# Side-chain swaps in a nanobody against a Treponema nucleotidyltransferase domain

The starting design is a nanobody that rests all three CDRs against a polymerase beta nucleotidyltransferase domain-containing protein from Treponema. All structures and outcomes here are computed, and none has been tested experimentally.

Target sequence: MMAFGLTLKQEKIINEIFSKYSQIKKVVVYGSRAKGNFQEGSDIDLTIIEEEIPSSVLLELVNDFDDSLLPIKVDISIFSKLTNQDLIDHIKRVGQVFYQK

Starting nanobody: EVQLVESGGGVVQPGGSLRLSCAASGFTLSLYTMYWYRQAAGIERELIARIYRAGKTEYVDSVKGRFTISRDNSENTMYLQMNSLRAEDTGLYYCAKQPPIDVKNVGELIWGQGTLVTVSS

Predicted structure:
Amino acid sequence: MMAFGLTLKQEKIINEIFSKYSQIKKVVVYGSRAKGNFQEGSDIDLTIIEEEIPSSVLLELVNDFDDSLLPIKVDISIFSKLTNQDLIDHIKRVGQVFYQK
Amino acid sequence: EVQLVESGGGVVQPGGSLRLSCAASGFTLSLYTMYWYRQAAGIERELIARIYRAGKTEYVDSVKGRFTISRDNSENTMYLQMNSLRAEDTGLYYCAKQPPIDVKNVGELIWGQGTLVTVSS
Repeated sequence: MMAFGLTLKQEKIINEIFSKYSQIKKVVVYGSRAKGNFQEGSDIDLTIIEEEIPSSVLLELVNDFDDSLLPIKVDISIFSKLTNQDLIDHIKRVGQVFYQK
Repeated sequence: EVQLVESGGGVVQPGGSLRLSCAASGFTLSLYTMYWYRQAAGIERELIARIYRAGKTEYVDSVKGRFTISRDNSENTMYLQMNSLRAEDTGLYYCAKQPPIDVKNVGELIWGQGTLVTVSS
């Protein structure tokens, strides 16, 4: 299965973490992994589409990724809370659905 | 208006080759990640290949080494070269444009009409 340059194991770990949270239904990848100019060890930049994600859920999610022993850095945000317009425009242009419940 | 038109499907014997085309209009194809999907009878559409805007390509394992996605930006057209075709490759082949991203509606892919590939002896 294609997963933006992730191994099958890496993809499974990330999807399993998201699946623990019923509030999270759609996650978008952006950055180099969405554009196709990534390397094997590149970070993965993810943003959650749902607007009403409790801060406690976001903190738990970050902790889950930190505890996961993934060999790549996972950067998580909530799309509706982003304030940098250049980043927002980038995500709109190049973003791809990574996870959908 | 955004349109995708697939062509090049047909009937071919196992081991044969076909080249599918996806002509795009209403947008610049090279600015977006583009996809090939296929659908066998009674089965959901499956993603088989992608070409990123930066040109990197990815394939599902079942077609890797046999299929090659490419694009010609001067003709605004994407291609799928299919070699060593098998009966299991029979199906309706669609090209698709990456979904728009929007807070209210992370939209569905934009699809072509499909082109039929039949692999039979």

Numbering runs sequentially along each chain rather than by an antibody scheme, and residues are the nanobody's unless marked as the target's. CDR2 lies across the target's N-terminal loop and its Ala34–Phe38 segment. Thr33 and Tyr35 of CDR1 join Arg50 of CDR2 in hydrogen bonding to target Gln96. CDR3 covers a largely hydrophobic patch around target Val28, Ile49 and Phe79.

Each candidate is made from, and compared with, the working design, meaning the best so far.

## 1. Arg53Ile

Arg53 in CDR2 sits near the like-charged target Arg93. With isoleucine there, predicted affinity increases greatly. Ile53 rests against target Val94 and forms a backbone hydrogen bond with target Lys35. Relief of repulsion and added nonpolar contact probably both help. This candidate becomes the working design.

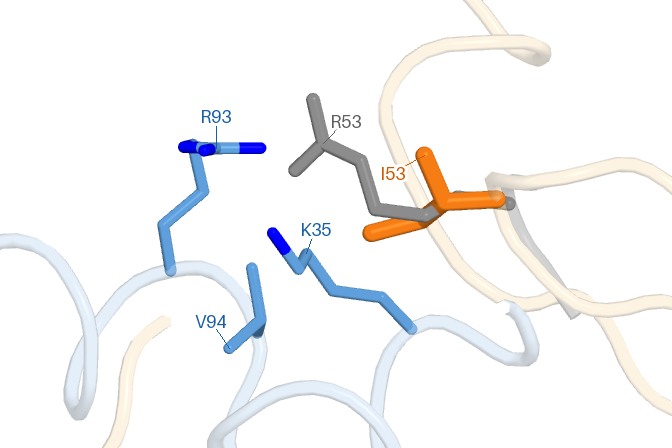
Arg53Ile, with the old side chain in gray, the new in orange, and target Lys35, Arg93 and Val94 in blue. Throughout, dashed lines are the polar contacts of just the one model drawn; the discussion ignores those that don't recur across predictions.

## 2. Tyr35Asn and Arg50Ile

Both original residues hydrogen bond to target Gln96, and Arg50 also contacts target Met2 and Phe4. The pair of swaps is expected to reduce affinity. Asn35 makes no lasting contact, while Ile50 meets target Met1. The shorter side chains apparently cannot reach the glutamine, and new hydrogen bonds elsewhere do not compensate.

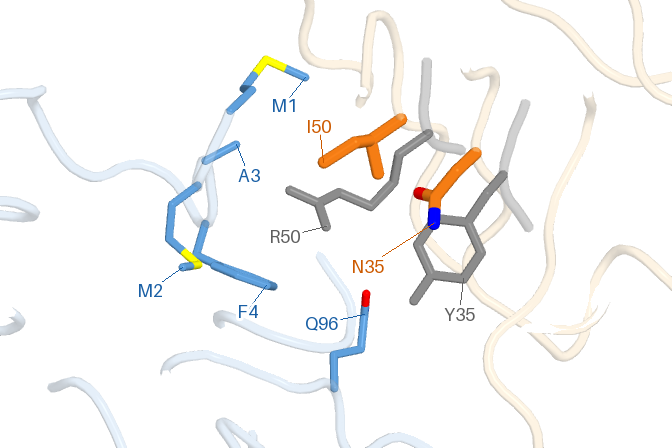
Tyr35Asn and Arg50Ile beside target Met1–Phe4 and Gln96.

## 3. Pro100Trp and Val106Trp

In CDR3, Pro100 touches target Lys92, and Val106 touches target Lys26 and Ile49. Predicted affinity is lower with the tryptophans. They reach further residues, including target Arg93 and Ile91, but Ile101 loses target Gly95 and Val103 loses target Ile49. The large rings may displace their neighbors.

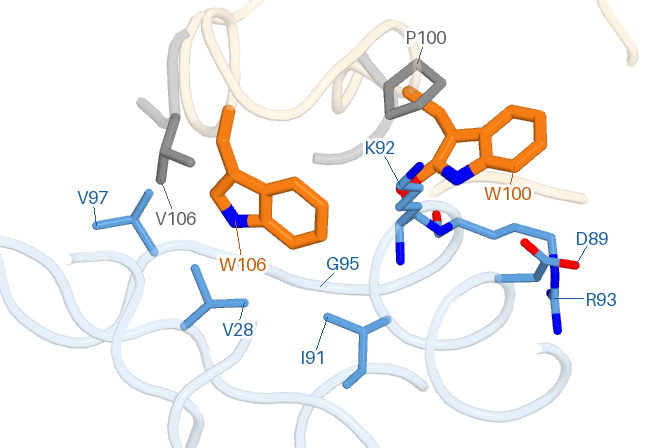
Pro100Trp and Val106Trp near target Val28, Ile91, Lys92 and Arg93.

## 4. Val103Thr and Val106Ile

Both valines contact target Ile49, with Val103 also on target Phe79 and Val106 on target Lys26. Predicted affinity is essentially unchanged. Ile106 adds target Val28 and Val97 but loses its backbone hydrogen bond, and Thr103 keeps only target Phe79. Gains and losses plausibly cancel, and neither swap is kept.

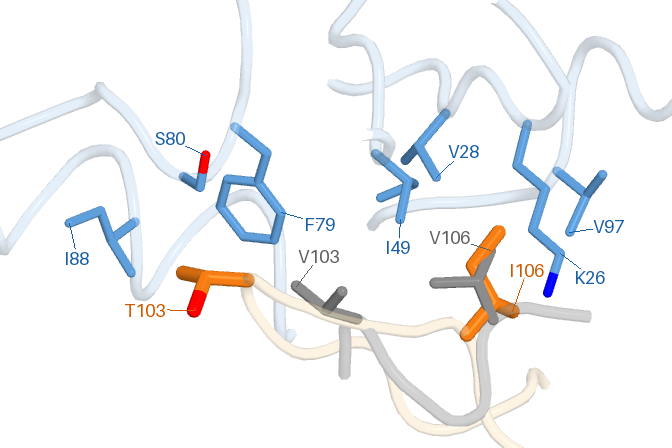
Val103Thr and Val106Ile among target Lys26, Val28, Ile49 and Phe79.

## 5. Thr33Ala and Tyr59Phe

Thr33 hydrogen bonds to target Gln96, while the Tyr59 backbone in CDR2 pairs with that of target Met1. Together the swaps are predicted to be advantageous. Ala33 still touches the glutamine, without the hydrogen bond, and Phe59 retains the pairing, so the contacts do not explain the gain. Both swaps enter the working design.

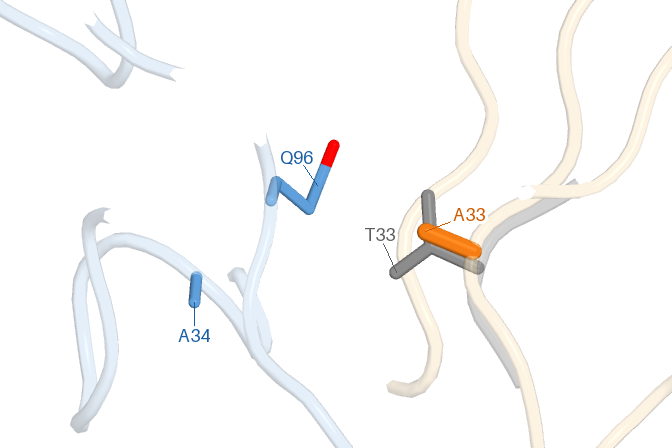
Thr33Ala beside target Ala34 and Gln96.

## 6. Tyr32Phe and Tyr52Phe

Tyr32 in CDR1 grazes target Arg93, whereas Tyr52 in CDR2 nestles among target Phe4, Ala34, Lys35, Gly36 and Phe38. Removing both hydroxyls is predicted to be tolerated, with no net change. Phe32 has no stable partner, and Phe52 loses only target Phe38, suggesting that the ring supplies most of that position's packing. The working design stands.

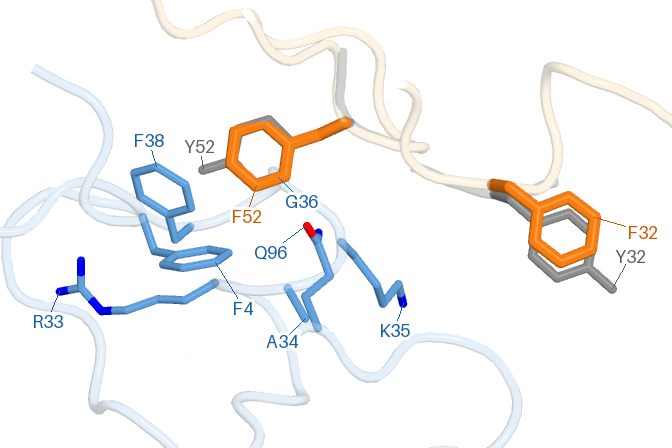
Tyr32Phe and Tyr52Phe with target Phe4, Ala34–Gly36 and Phe38.

## 7. Glu58Tyr and Phe59Tyr

Glu58 in CDR2 touches target Met2 and hydrogen bonds to the target Gly5 backbone, while Phe59 pairs with target Met1. Predicted affinity decreases sharply. Tyr58 lies against target Met2 and Ala3, but both hydrogen bonds disappear. Because Tyr59 supported the pairing earlier, losing the glutamate is the likelier cause, though it is not tested alone.

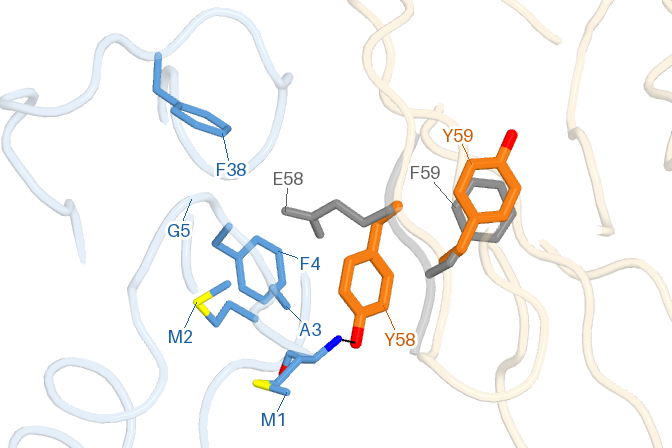
Glu58Tyr and Phe59Tyr along target Met1–Gly5.

## 8. Ile101Trp and Gly107Ser

In CDR3, Ile101 contacts target Val28, Lys92 and Gly95, and Gly107 skims target Val97 and Gln100. The candidate is expected to reduce affinity greatly. Trp101 shifts toward target Ile49 and Phe79, Ser107 finds no steady partner, and positions 101 and 106 lose their backbone hydrogen bonds. Either added bulk or lost glycine flexibility could be distorting the loop.

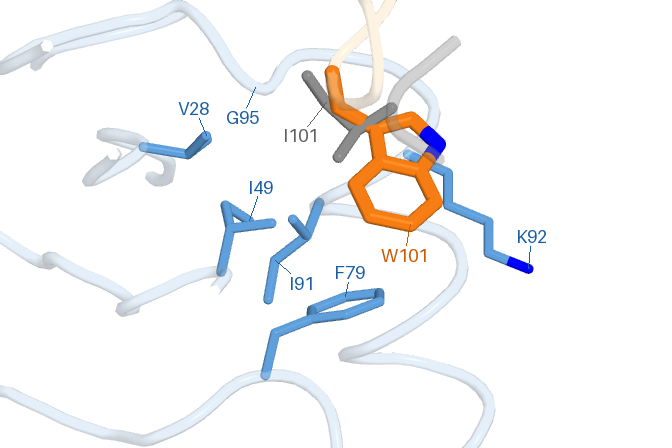
Ile101Trp among target Val28, Ile49, Phe79 and Lys92.

## 9. Tyr52Phe and Glu58Arg

Tyr52 lies against target Phe4 and Phe38, and Glu58 bonds to the target Gly5 backbone. This combination is predicted to be severely damaging. The nanobody cannot be placed reliably, so its contacts are unknown. Since Phe52 was tolerated earlier, suspicion falls on arginine, whose side chain reverses the charge and cannot accept glutamate's hydrogen bond.

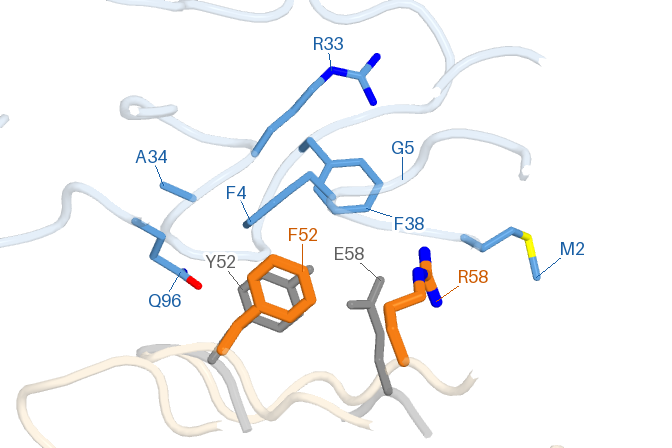
Tyr52Phe and Glu58Arg with target Met2, Phe4, Gly5 and Phe38.

## 10. Tyr35Lys and Val103Ile

Tyr35 hydrogen bonds to target Gln96, and Val103 sits on target Ile49 and Phe79. Predicted affinity decreases. The new lysine scarcely reaches target Gln96, Arg50 also loses its bond there, and Ile103 trades target Phe79 for target Glu51. Either the looser polar network or the less hydrophobic contact could be responsible.

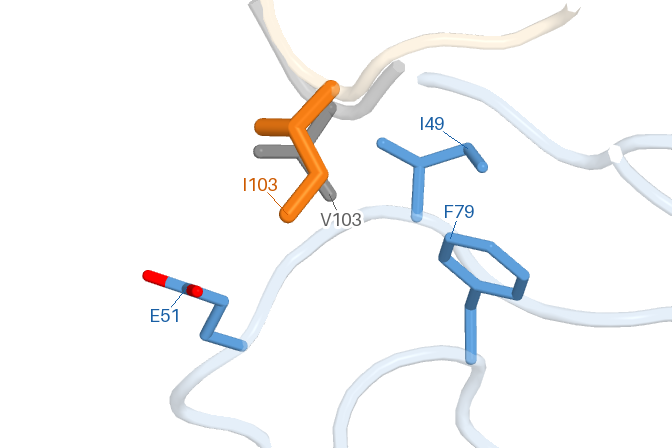
Val103Ile near target Ile49, Glu51 and Phe79.

## 11. Phe59Asn and Val106Asp

Phe59 pairs with target Met1, while Val106 engages target Lys26 and Ile49. The polar replacements give lower predicted affinity. Asn59 loses the pairing, and Asp106 only brushes target Lys26 and Gln100. A carboxylate probably suits this nonpolar patch poorly despite the nearby lysine, though either swap may contribute.

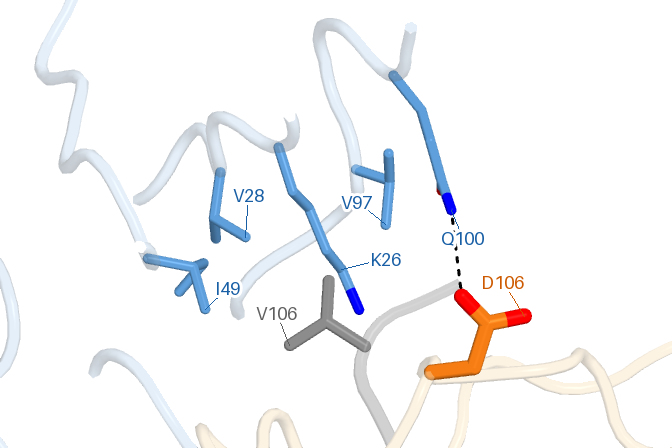
Val106Asp beside target Lys26, Ile49 and Gln100.

## 12. Tyr52Arg and Pro100Ile

Tyr52 bridges target Phe4 and the target's Ala34–Phe38 segment, while Pro100 now lightly touches target Lys92. Predicted affinity is far lower. No dependable binding geometry emerges. Losing the central aromatic ring seems the greater disturbance, although replacing proline may also loosen CDR3.

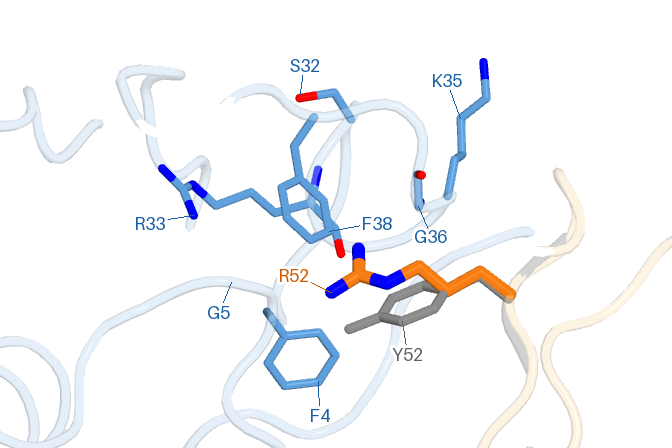
Tyr52Arg, laid onto the working design's pose, near target Phe4, Lys35 and Phe38.

## 13. Arg50Ala

Arg50 contacts target Phe4 and hydrogen bonds to target Gln96. Truncating it is expected to reduce affinity. Ala50 touches only target Met2, which Tyr35 and Tyr52 now also contact. This single swap suggests that arginine's long reach is useful.

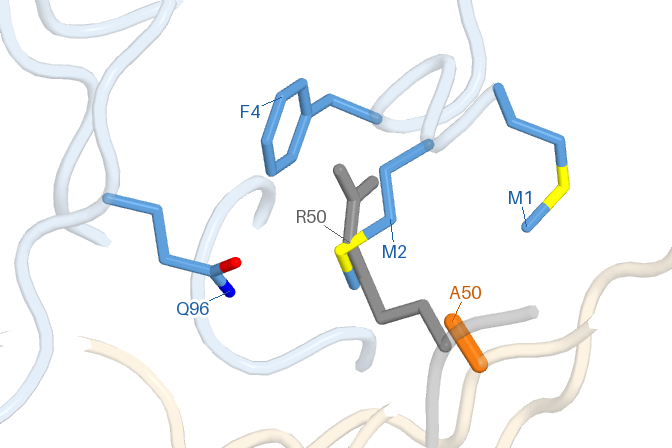
Arg50Ala with target Met1, Met2, Phe4 and Gln96.

## 14. Tyr52Leu and Ile53Glu

Tyr52 lies against target Phe4 and the target's Ala34–Phe38 segment, and Ile53 rests on target Val94. Predicted affinity decreases steeply. Glu53 forms a salt bridge with target Arg93 but leaves target Val94, while Leu52 loses target Ala34 and Phe38. The charge pair seemingly cannot repay the lost packing.

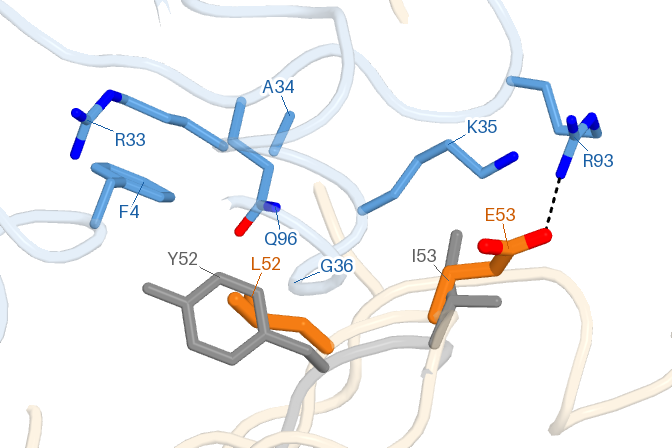
Tyr52Leu and Ile53Glu near target Phe4, Lys35 and Arg93.

## 15. Arg50His and Tyr52Trp

Both original residues touch target Phe4, and Arg50 also bonds to target Gln96. These swaps are predicted to be highly damaging. The modelled complex is too uncertain to assign contacts. Histidine may be too short, tryptophan too large, or both.

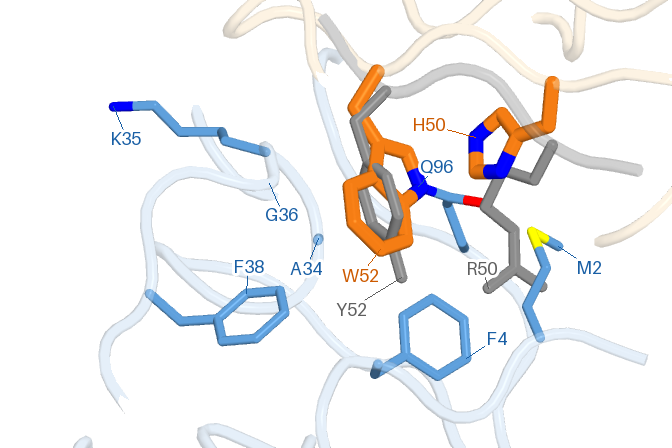
Arg50His and Tyr52Trp with target Phe4, Phe38 and Gln96.

## 16. Lys56Val

Lys56 in CDR2 leans on target Phe38. With valine, predicted affinity is lower. Val56 merely grazes target Gly36, and Tyr52 also loses target Phe38. Lysine's long aliphatic stem probably covers that ring in a way valine cannot.

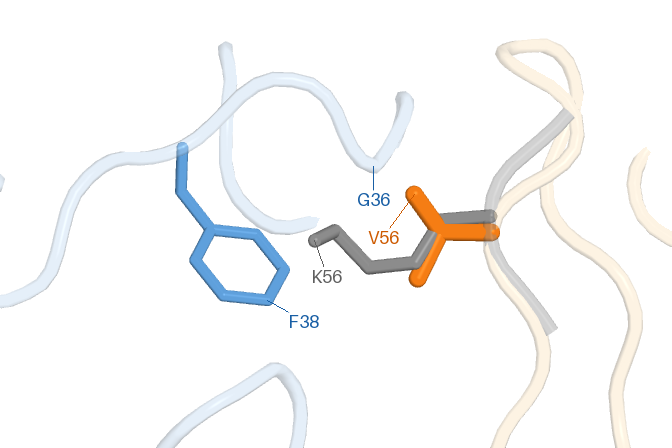
Lys56Val beside target Gly36 and Phe38.

## 17. Tyr52Phe and Phe59Tyr

Tyr52 contacts target Phe4, Ala34–Gly36 and Phe38, and Phe59 pairs with target Met1. The two swaps are expected to enhance affinity. Phe52 keeps all but target Phe38, and Tyr59 keeps the pairing. Lys56 gains target Gly36, and Glu58 bonds to the target Phe4 backbone. These gains may help, but they also appeared in candidate 6 without net benefit, so neither swap can take sole credit. Both are kept.

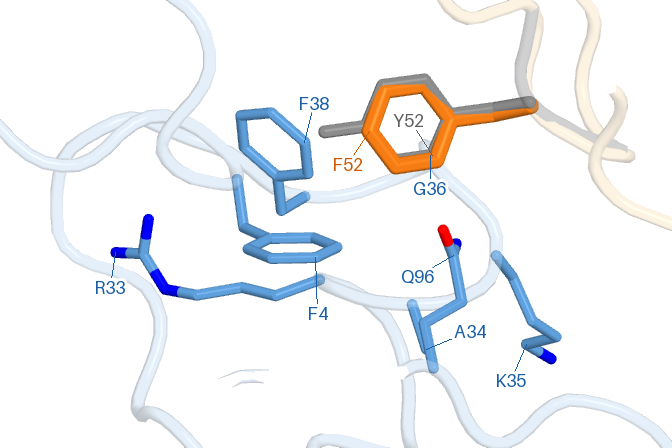
Tyr52Phe among target Phe4, Ala34–Gly36 and Phe38.

## The final design and the target's preferences

Candidate 17 is the best overall, with far higher predicted affinity than the starting design. It carries Thr33Ala, Tyr52Phe and Arg53Ile, with position 59 back at tyrosine.

Final nanobody: EVQLVESGGGVVQPGGSLRLSCAASGFTLSLYAMYWYRQAAGIERELIARIFIAGKTEYVDSVKGRFTISRDNSENTMYLQMNSLRAEDTGLYYCAKQPPIDVKNVGELIWGQGTLVTVSS

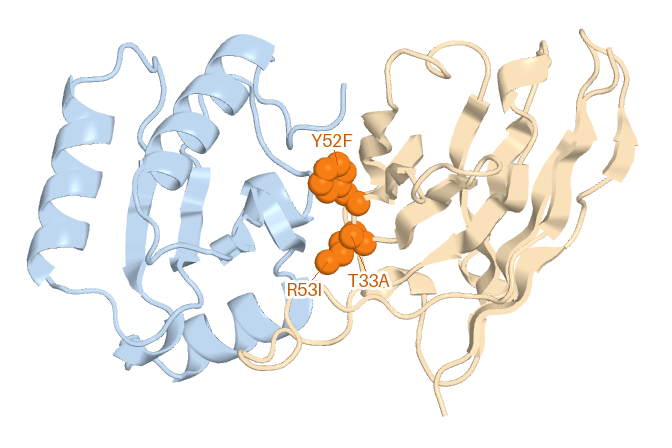
The final complex, with the target in pale blue, the nanobody in pale orange and side chains differing from the start as orange spheres.

The predictions favor an interface carried by CDR2. Position 52 prefers phenylalanine or tyrosine against target Phe4, and position 53 a nonpolar side chain against target Val94. Long side chains suit Arg50 and Lys56, which reach target Phe4 and Phe38 respectively. Paired swaps, which are less conclusive, favor Glu58 as an acceptor for the target's N-terminal backbone, and Tyr35 with a small residue 33 beside target Gln96. In CDR3, they favor modest aliphatic side chains at 101, 103 and 106.

The predictions disfavor positive charge near target Arg93 and shortening residues 50 or 56. Candidates with tryptophan in CDR3, aspartate at 106, a replacement for Tyr35 or Glu58, or leucine, arginine or tryptophan at 52 also fare worse. Preserving close packing and backbone hydrogen bonds appears to matter more than adding bulk or a salt bridge.